# Reading a Nanobody Interface on a WYL Domain

A phenylalanine sits on a strand of our target, with leucines and a valine nearby and charged residues around them. The target is a WYL domain-containing protein from Paenibacillus, possibly just one domain of it, and the binder is a 116-residue nanobody. Every structure and every effect on binding here is computed, not measured.

Target sequence: MVANMGRYAGRTVEIVYIDRHDRITQRTVVVLGVGDGEVQAFCLRKREPRRFKLDRILAVSVPGGRRTG

Starting nanobody: QVQLQESGGGLVQAGGSLRLSCAASGNIFSIILMGWYRQAPGKEREFVAGIDGSSPFYADSVKGRFTISRDNAKNTVYLQMNSLKPEDTAVYYCAAFDDSDRLMYWGQGTQVTVSS

The predicted pose of the binder on its target:
Amino acid sequence: MVANMGRYAGRTVEIVYIDRHDRITQRTVVVLGVGDGEVQAFCLRKREPRRFKLDRILAVSVPGGRRTG
Amino acid sequence: QVQLQESGGGLVQAGGSLRLSCAASGNIFSIILMGWYRQAPGKEREFVAGIDGSSPFYADSVKGRFTISRDNAKNTVYLQMNSLKPEDTAVYYCAAFDDSDRLMYWGQGTQVTVSS
């Protein structure tokens, strides 16, 4: 369970999410806002808005952990 | 690298309408998402509406009343705000997401005040 998702508003993150069928997915999204136990986001691969339940987000990371010039 | 300029804010009576504009300039070729946020006094900035190409999406609080649209030739997005309520009073910020650097760019904001 990931706390304080509001700090990522306006930022790109990768989320690891478990859907209602217990399938684990990894998605790169722009976090738009957080409210009522959900994250409102924009999925970069699908180019569409998504809502993610906070209690189903397993991990969040900020892309760019690799070295760059 | 991306500059956003909002316009169209002002004072309007409840039930009225207002149209906001946001023109994007600079290195705009990787902008894939534009939208609007708002911040009322004493509250956190909140998402209002966004558009990817011509596909709009909205926060629940404005759905059915606000319409976002985009003029790609002018690199401008619009927010048509109808049936305005005093609760819509806020500074409205244009935002644009650049996929090349993965950064969100923000405008300076425009004040919208809805009187009862």
């Amino acid at each position: 369970m990931v706390a304080n998702m509001g700090r990522y508003a306006g930022r790109t993150v990768e989320i690891v999410y478990i859907d209602r069928h217990d399938r684990i997915t990894q998605r790169t999204v722009v976090v738009l806002g957080v409210g009522d136990g959900e994250v409102q986001a924009f999925c970069l691969r699908k180019r569409e808005p998504r809502r993610f339940k906070l209690d189903r987000i397993l991990a969040v990371s900020v892309p760019g952990g690799r070295r760059t010039g | 690298q991306v500059q956003l300029q909002e316009s169209g804010g002002g004072l309007v009576q409840a039930g009225g309408s207002l149209r906001l504009s946001c023109a994007a300039s600079g290195n705009i070729f990787s902008i894939i998402l534009m939208g609007w946020y708002r911040q009322a006094p004493g509250k956190e900035r909140e998402f209002v509406a966004g558009i990817d190409g011509s596909s709009p999406f909205y926060a629940d609080s404005v759905k059915g009343r606000f319409t976002i649209s985009r003029d790609n030739a002018k690199n401008t997005v619009y927010l048509q705000m109808n049936s305005l309520k005093p609760e819509d009073t806020a500074v409205y910020y244009c935002a644009a997401f650049d996929d090349s650097d993965r950064l969100m760019y923000w405008g300076q904001g425009t004040q919208v005040t809805v009187s009862s």

Numbering runs sequentially along each chain, without an antibody scheme. That phenylalanine is the target's Phe42, initially met by the binder's Leu33 from CDR1 and Asp52 and Phe57 from CDR2. CDR3 lies against target Gly10, Val30 and Leu44. All mutations are in the binder, and each candidate is compared with the working design, the best so far.

## Leu33Lys, Phe57Gln, Tyr58Trp

Q: Leu33 touches target Phe42, Phe57 covers target Leu32, Phe42 and Pro49, and neighbouring Tyr58 grazes target Gln40 and Arg51. What if they become lysine, glutamine and tryptophan?

A: Predicted binding is much weaker, and no reliable complex emerges. Putting charged and polar groups against a hydrophobic patch is a likely cause.

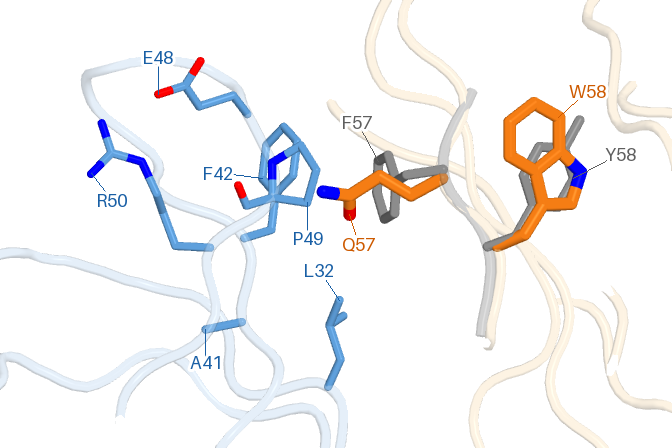
Phe57Gln and Tyr58Trp overlaid on the earlier pose near target Leu32, Phe42 and Pro49, with old side chains gray, new ones orange and target residues blue. Throughout, dashed lines are the polar contacts of just the one model drawn; some don't hold up in repeat predictions, and the text doesn't count them.

## Pro56Thr, Arg102Phe, Met104Leu

Q: In CDR2, Pro56 has no lasting contact. In CDR3, Arg102 leans on target Leu44 and Met104 on target Gly10. How do threonine, phenylalanine and leucine fare?

A: The prediction is for far weaker binding, with the nanobody's placement uncertain. Ringed and branched side chains may fit less easily than the flexible originals.

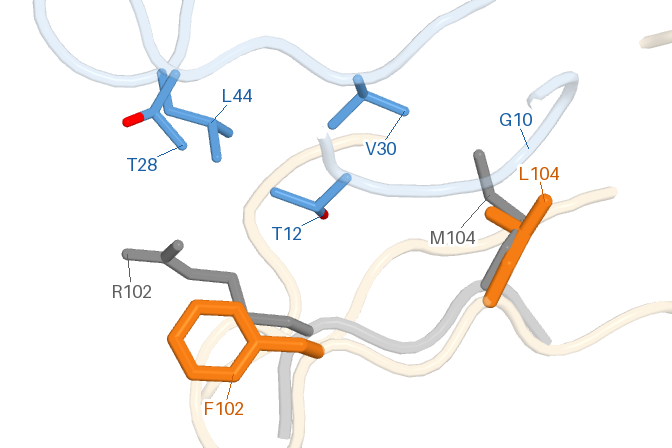
Arg102Phe and Met104Leu overlaid on the earlier pose near target Gly10 and Leu44.

## Leu33Arg, Phe97Val, Met104Glu

Q: Leu33 meets target Phe42, Met104 meets target Gly10, and CDR3's Phe97 spans target Val30 and Leu44. What follows from arginine at 33, valine at 97 and glutamate at 104?

A: Predicted binding weakens sharply, leaving no trustworthy arrangement. Burying charges is costly, and valine may be too short to fill the ring's place.

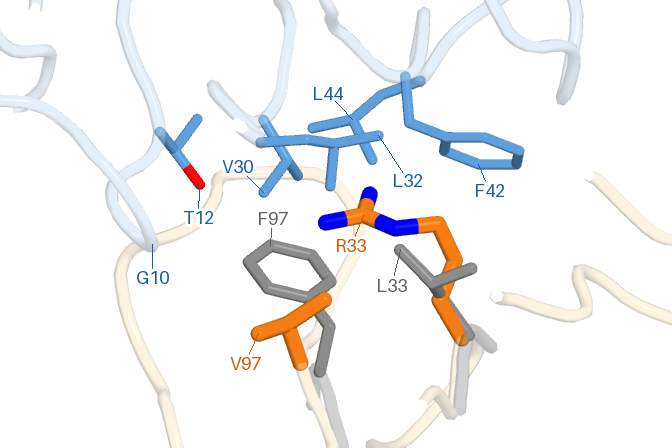
Leu33Arg and Phe97Val overlaid on the earlier pose near target Val30, Phe42 and Leu44.

## Ser55Arg, Ser100Arg

Q: Neither Ser55 in CDR2 nor Ser100 in CDR3 consistently touches the target. What do two arginines do?

A: They give stronger predicted binding, and this becomes the working design. Arg55 reaches target Pro49, beside the acidic Glu48, while Arg100 finds no regular partner. Arg55 is the likelier contributor, though neither is tested alone.

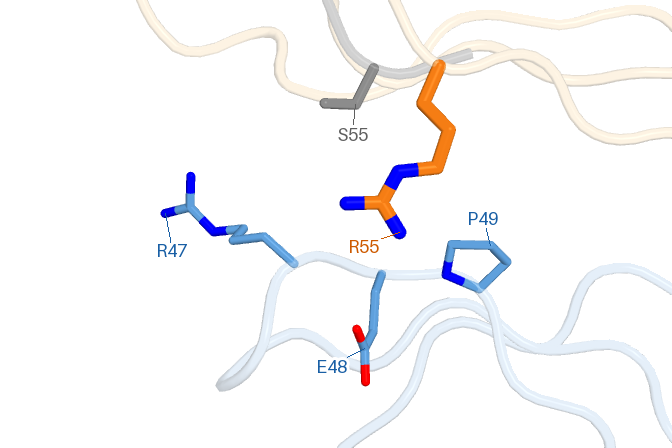
Ser55Arg beside target Arg47, Glu48 and Pro49.

## Phe97Leu, Asp101Ile

Q: Phe97 rests on target Val30 and Leu44, while nearby Asp101 has no stable contact. Suppose they become leucine and isoleucine?

A: Binding is predicted to be much weaker, with no dependable docking. Leucine suits a hydrophobic surface in principle, so simple chemistry does not explain the result.

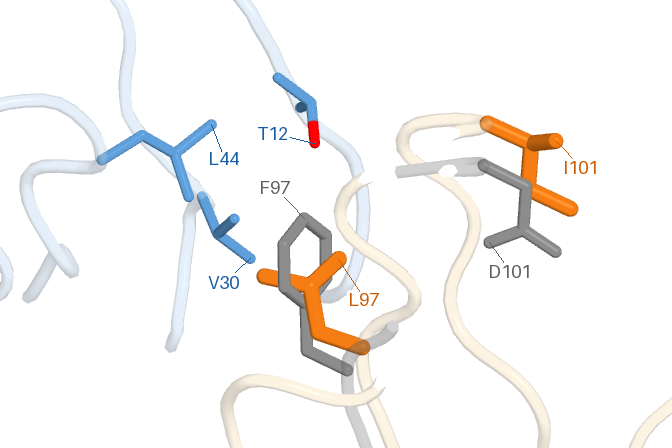
Phe97Leu and Asp101Ile near target Thr12, Val30 and Leu44.

## Phe57Trp, Asp99Glu, Arg102Lys

Q: Phe57 lies against target Leu32 and Pro49, CDR3's Asp99 forms a salt bridge with target Arg47, and Arg102 touches target Leu44. What happens when each becomes a chemical relative?

A: Predicted binding is far weaker, and the complex cannot be placed with confidence. Charge and aromatic character are conserved, which suggests that length and shape matter at one or more of these positions.

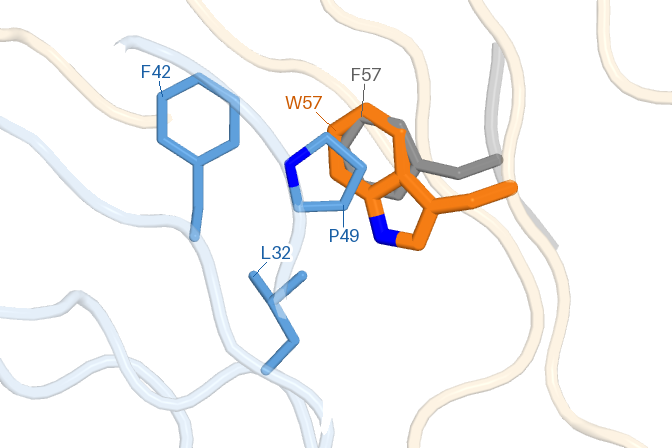
Phe57Trp near target Leu32, Phe42 and Pro49.

## Arg55Ser, Arg102Tyr

Q: Arg55 contacts target Pro49, and Arg102 contacts target Leu44. What comes of restoring serine at 55 and placing tyrosine at 102?

A: Much weaker binding is predicted. Ser55 loses the proline, and Tyr102 trades target Leu44 for Thr12. Giving up nonpolar contact at both positions probably contributes.

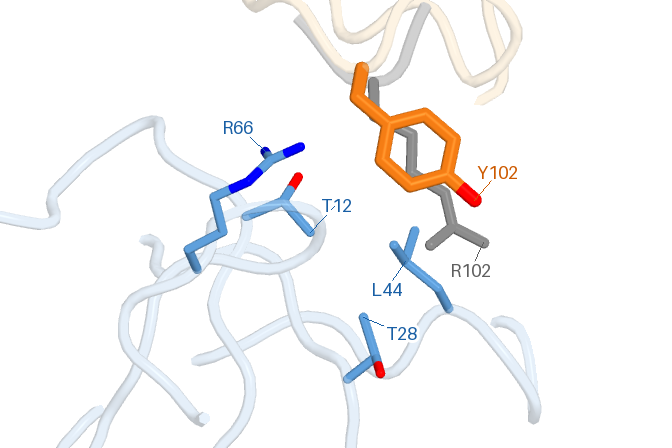
Arg102Tyr among target Thr12, Thr28 and Leu44.

## Ile32Tyr, Asp52Glu, Arg55Lys, Arg102Ile

Q: The binder's Ile32, Asp52, Arg55 and Arg102 touch target Arg47, Phe42, Pro49 and Leu44, respectively. How does the interface respond to these four mutations?

A: Predicted binding is weaker. The nanobody shifts, bringing Tyr32 onto target Pro49 and Ile102 onto target Phe42, Leu44 and Arg47. However, Glu52 only brushes target Gln40, the binder's Leu33 leaves Phe42, and Lys55 approaches target Arg51. Those lost contacts and the neighbouring positive charges may outweigh the gains.

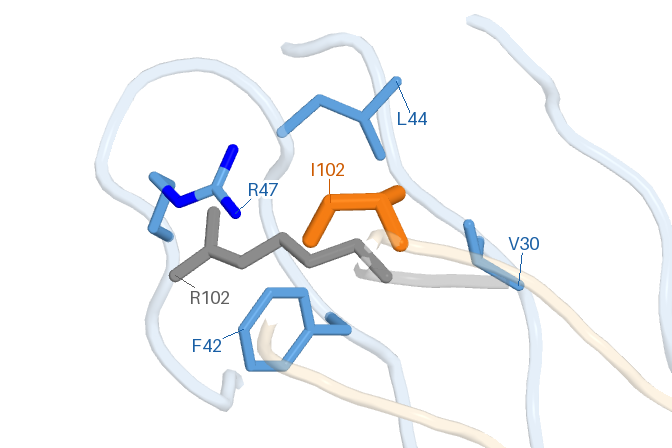
Arg102Ile near target Phe42, Leu44 and Arg47, with the old binder overlaid on the new pose.

## Leu33Tyr, Asp52Tyr, Asp101Asn

Q: Leu33 and Asp52 both touch target Phe42, while Asp101 has no regular partner. What do two tyrosines and an asparagine bring?

A: Predicted binding is about the same, and the working design stays. In a shifted arrangement, Tyr52 covers target Phe42 and Pro49, Tyr33 moves to target Leu32, and Asn101 remains unengaged. The binder's Ile32 exchanges target Arg47 for Phe42. Gains and losses appear to cancel.

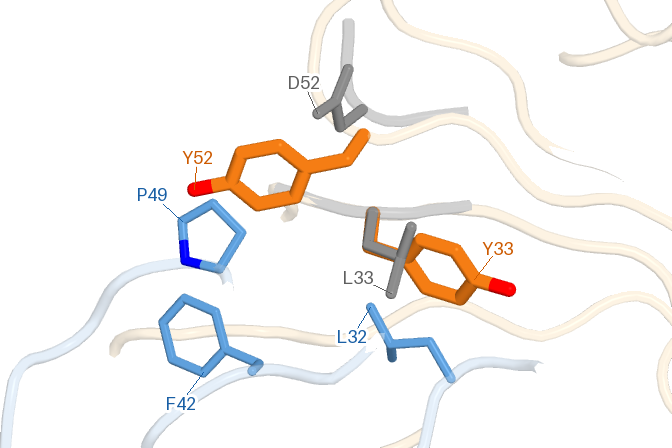
Asp52Tyr and Leu33Tyr near target Leu32, Phe42 and Pro49, with the old binder overlaid on the new pose.

## Arg55Ser, Phe97Tyr

Q: Arg55 meets target Pro49, and Phe97 covers target Val30 and Leu44. What if the first returns to serine and the second gains a hydroxyl?

A: The candidate shows weaker predicted binding. Tyr97 keeps its hydrophobic partners and hydrogen-bonds to target Thr12, but Ser55 disengages. The binder's Asp99 loses its salt bridge, and its Arg102 leaves target Leu44. One new hydrogen bond apparently cannot pay for these losses.

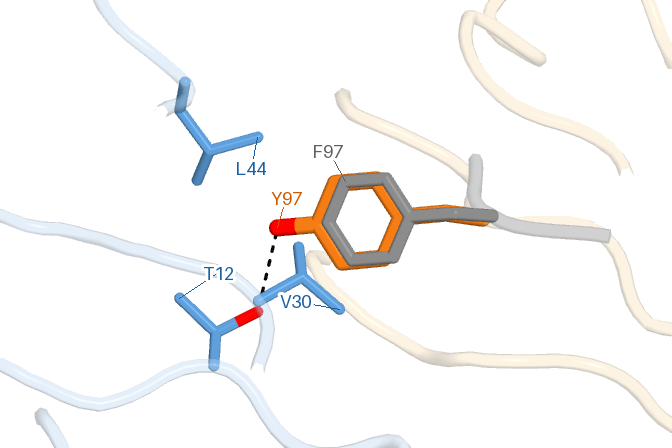
Phe97Tyr beside target Thr12, Val30 and Leu44.

## Arg55Tyr, Phe97Met, Asp101Glu

Q: Arg55 touches target Pro49, Phe97 touches target Val30 and Leu44, and Asp101 lacks a lasting contact. How do tyrosine, methionine and glutamate compare?

A: Predicted binding is very much weaker, with no convincing complex. Methionine may fill the space less well than a ring, and tyrosine removes a positive charge near target Glu48, but the effects cannot be separated.

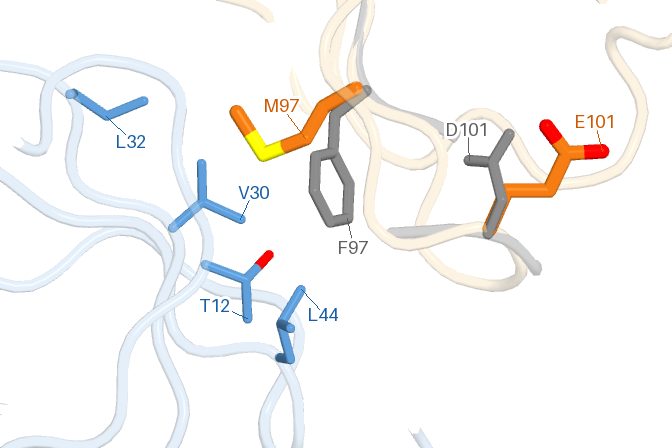
Phe97Met and Asp101Glu overlaid on the earlier pose near target Thr12, Val30 and Leu44.

## Ile32Trp, Asp52Lys, Asp99Tyr, Asp101Tyr

Q: The binder's Ile32 and Asp99 both engage target Arg47, Asp52 touches target Phe42, and Asp101 is unengaged. What results from three aromatics and a lysine?

A: The model predicts far weaker binding and gives no reliable placement. Tyrosine cannot form Asp99's salt bridge, and removing three acids while adding a lysine probably suits the area around target Arg47 poorly.

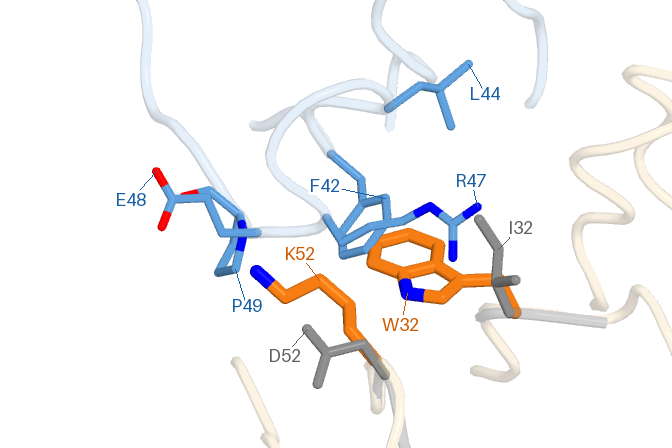
Ile32Trp and Asp52Lys overlaid on the earlier pose near target Phe42, Arg47 and Pro49.

## Leu33Tyr, Tyr58Ser, Ala59Arg, Phe97Ser

Q: Leu33 meets target Phe42, and Phe97 meets target Val30 and Leu44. In CDR2, Tyr58 makes a backbone hydrogen bond with target Gln40, which Ala59 skims. Where do these four mutations lead?

A: Predicted binding comes out weaker. The nanobody docks differently, with Tyr33 against target Val16 and Leu58, while Ser97 hydrogen-bonds to that leucine's backbone and touches target Ala59. The binder's Ser58 and Arg59 hold no contact. Losing the hydrophobic side chain at 97 may release the original site.

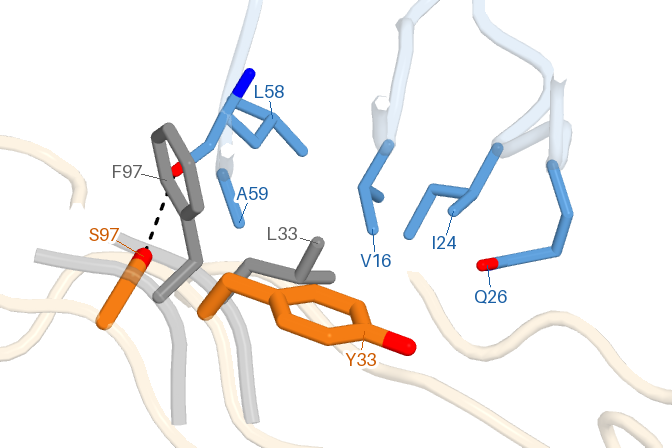
Leu33Tyr and Phe97Ser near target Val16, Leu58 and Ala59, with the old binder overlaid on the new pose.

## Leu33Met, Phe57Tyr, Tyr58Phe, Arg102Trp

Q: Leu33 contacts target Phe42, Phe57 target Leu32 and Pro49, Tyr58 target Gln40, and Arg102 target Leu44. What should we expect from methionine and three new aromatics?

A: Predicted binding is considerably weaker. The nanobody slides, placing Met33 on target Leu32 and Trp102 across target Phe42, Leu44 and Arg47. Tyr57 leaves its hydrophobic partners to hydrogen-bond with target Gln40, and Phe58 loses its own bond there. Tryptophan's broad contact may come at the expense of CDR2's fit.

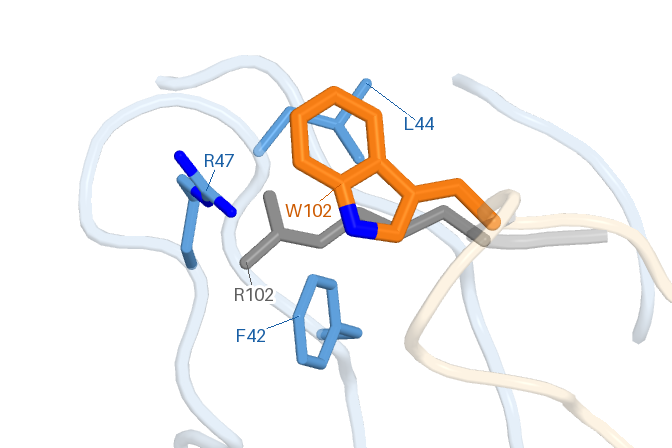
Arg102Trp against target Phe42, Leu44 and Arg47, with the old binder overlaid on the new pose.

## Leu33Met, Phe97Leu, Asp101Ile, Met104Gln

Q: Leu33 touches target Phe42, Phe97 target Val30 and Leu44, and Met104 target Gly10, while Asp101 has no partner. How does this combination fare?

A: Predicted binding is stronger, and all four mutations enter the working design. Met33 retains target Phe42, Leu97 reaches it while keeping Val30 and Leu44, and Gln104 hydrogen-bonds to the backbone of target Gly10. Ile101 stays unengaged. In the binder's framework, Tyr37 gives up target Leu32 for Gly10.

Phe97Leu and Asp101Ile alone give much weaker predicted binding, so Met33, Gln104 or both make the difference. Glutamine's amide plausibly helps, since glycine leaves its backbone accessible.

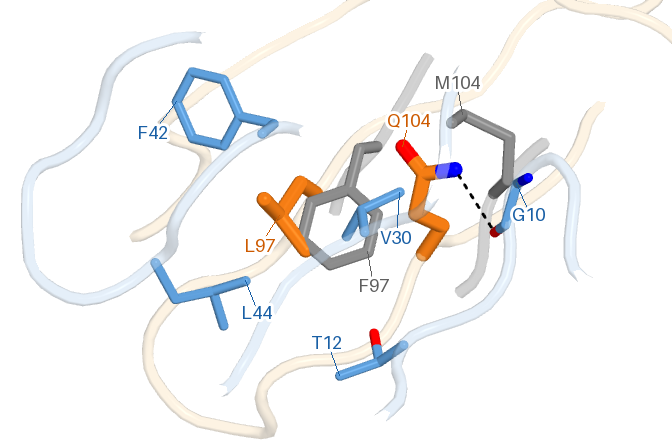
Phe97Leu and Met104Gln near target Gly10, Val30, Phe42 and Leu44.

## Asp52Ser, Arg102Gln, Leu103Arg

Q: Asp52 touches target Phe42. Arg102 now lies against target Thr28 and Leu44 and makes a backbone hydrogen bond with target Thr12, which CDR3's Leu103 grazes. What do serine, glutamine and arginine change?

A: Stronger binding is predicted, making this the working design. Ser52 keeps target Phe42, Gln102 keeps Leu44 and the hydrogen bond, and Arg103 lightly touches target Thr12 and Pro63. The contacts change too little to explain the gain, though removing charges beside hydrophobic residues may help.

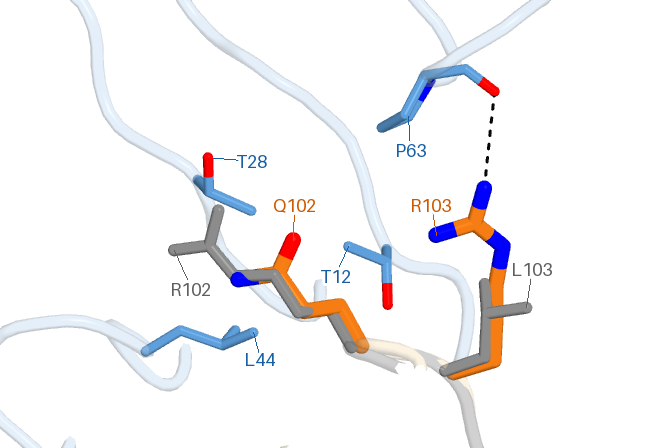
Arg102Gln and Leu103Arg near target Thr12, Thr28, Leu44 and Pro63.

## Phe57Arg, Leu97Met, Asp99Glu, Gln104Tyr

Q: Phe57 covers target Leu32, Phe42 and Pro49, and Leu97 covers target Val30, Phe42 and Leu44. Asp99 pairs with target Arg47, and Gln104 with target Gly10. What happens when all four change?

A: Predicted binding is far weaker, with no credible docking. Arginine brings charge to the hydrophobic patch and tyrosine removes the amide, either of which could be costly.

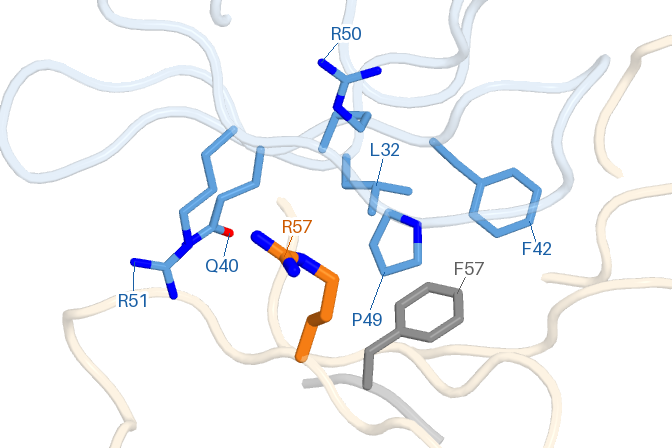
Phe57Arg overlaid on the earlier pose near target Leu32, Phe42 and Pro49.

## What this target wants

The best design combines Ser55Arg and Ser100Arg; Leu33Met, Phe97Leu, Asp101Ile and Met104Gln; and Asp52Ser, Arg102Gln and Leu103Arg. Its predicted binding is far stronger than the starting nanobody's, and its interface is modelled with confidence.

Final nanobody: QVQLQESGGGLVQAGGSLRLSCAASGNIFSIIMMGWYRQAPGKEREFVAGISGSRPFYADSVKGRFTISRDNAKNTVYLQMNSLKPEDTAVYYCAALDDRIQRQYWGQGTQVTVSS

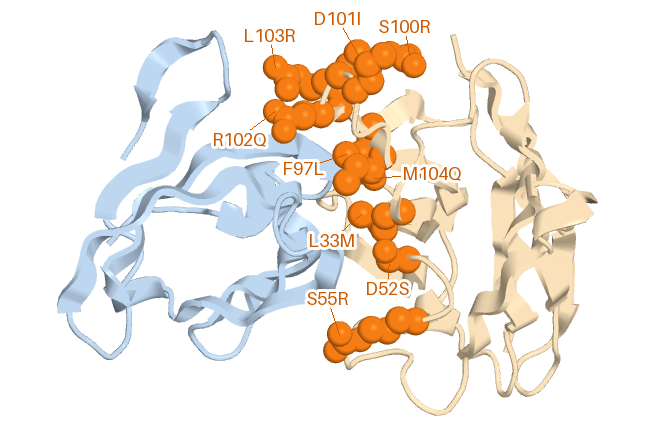
The final complex, with the target pale blue, the binder pale orange and side chains that differ from the start as orange spheres.

The predictions favor uncharged side chains around target Phe42, supplied by the binder's Ile32, Met33, Ser52, Phe57 and Leu97. Phe57 also covers target Leu32 and Pro49, and Leu97 covers target Val30 and Leu44, although leucine's success depends on its accompanying mutations.

Around that core, they favor matched polar groups. The binder's Asp99 forms a salt bridge with target Arg47, and its Arg55 now forms one with target Glu48. Glutamine at 104 bonds to the backbone of target Gly10, while glutamine at 102 lies against target Leu44. The binder's framework adds Tyr37 and Trp106 against target Gly10, and Phe47 against target Leu32.

The predictions argue against positive charge at binder position 33, large rings at 32 or 102, very small side chains at 97, and replacing Phe57 or Asp99. Since these mutations all come in groups, the warnings are inferences. They point toward a snug hydrophobic cover for target Phe42, with polar partners at its rim.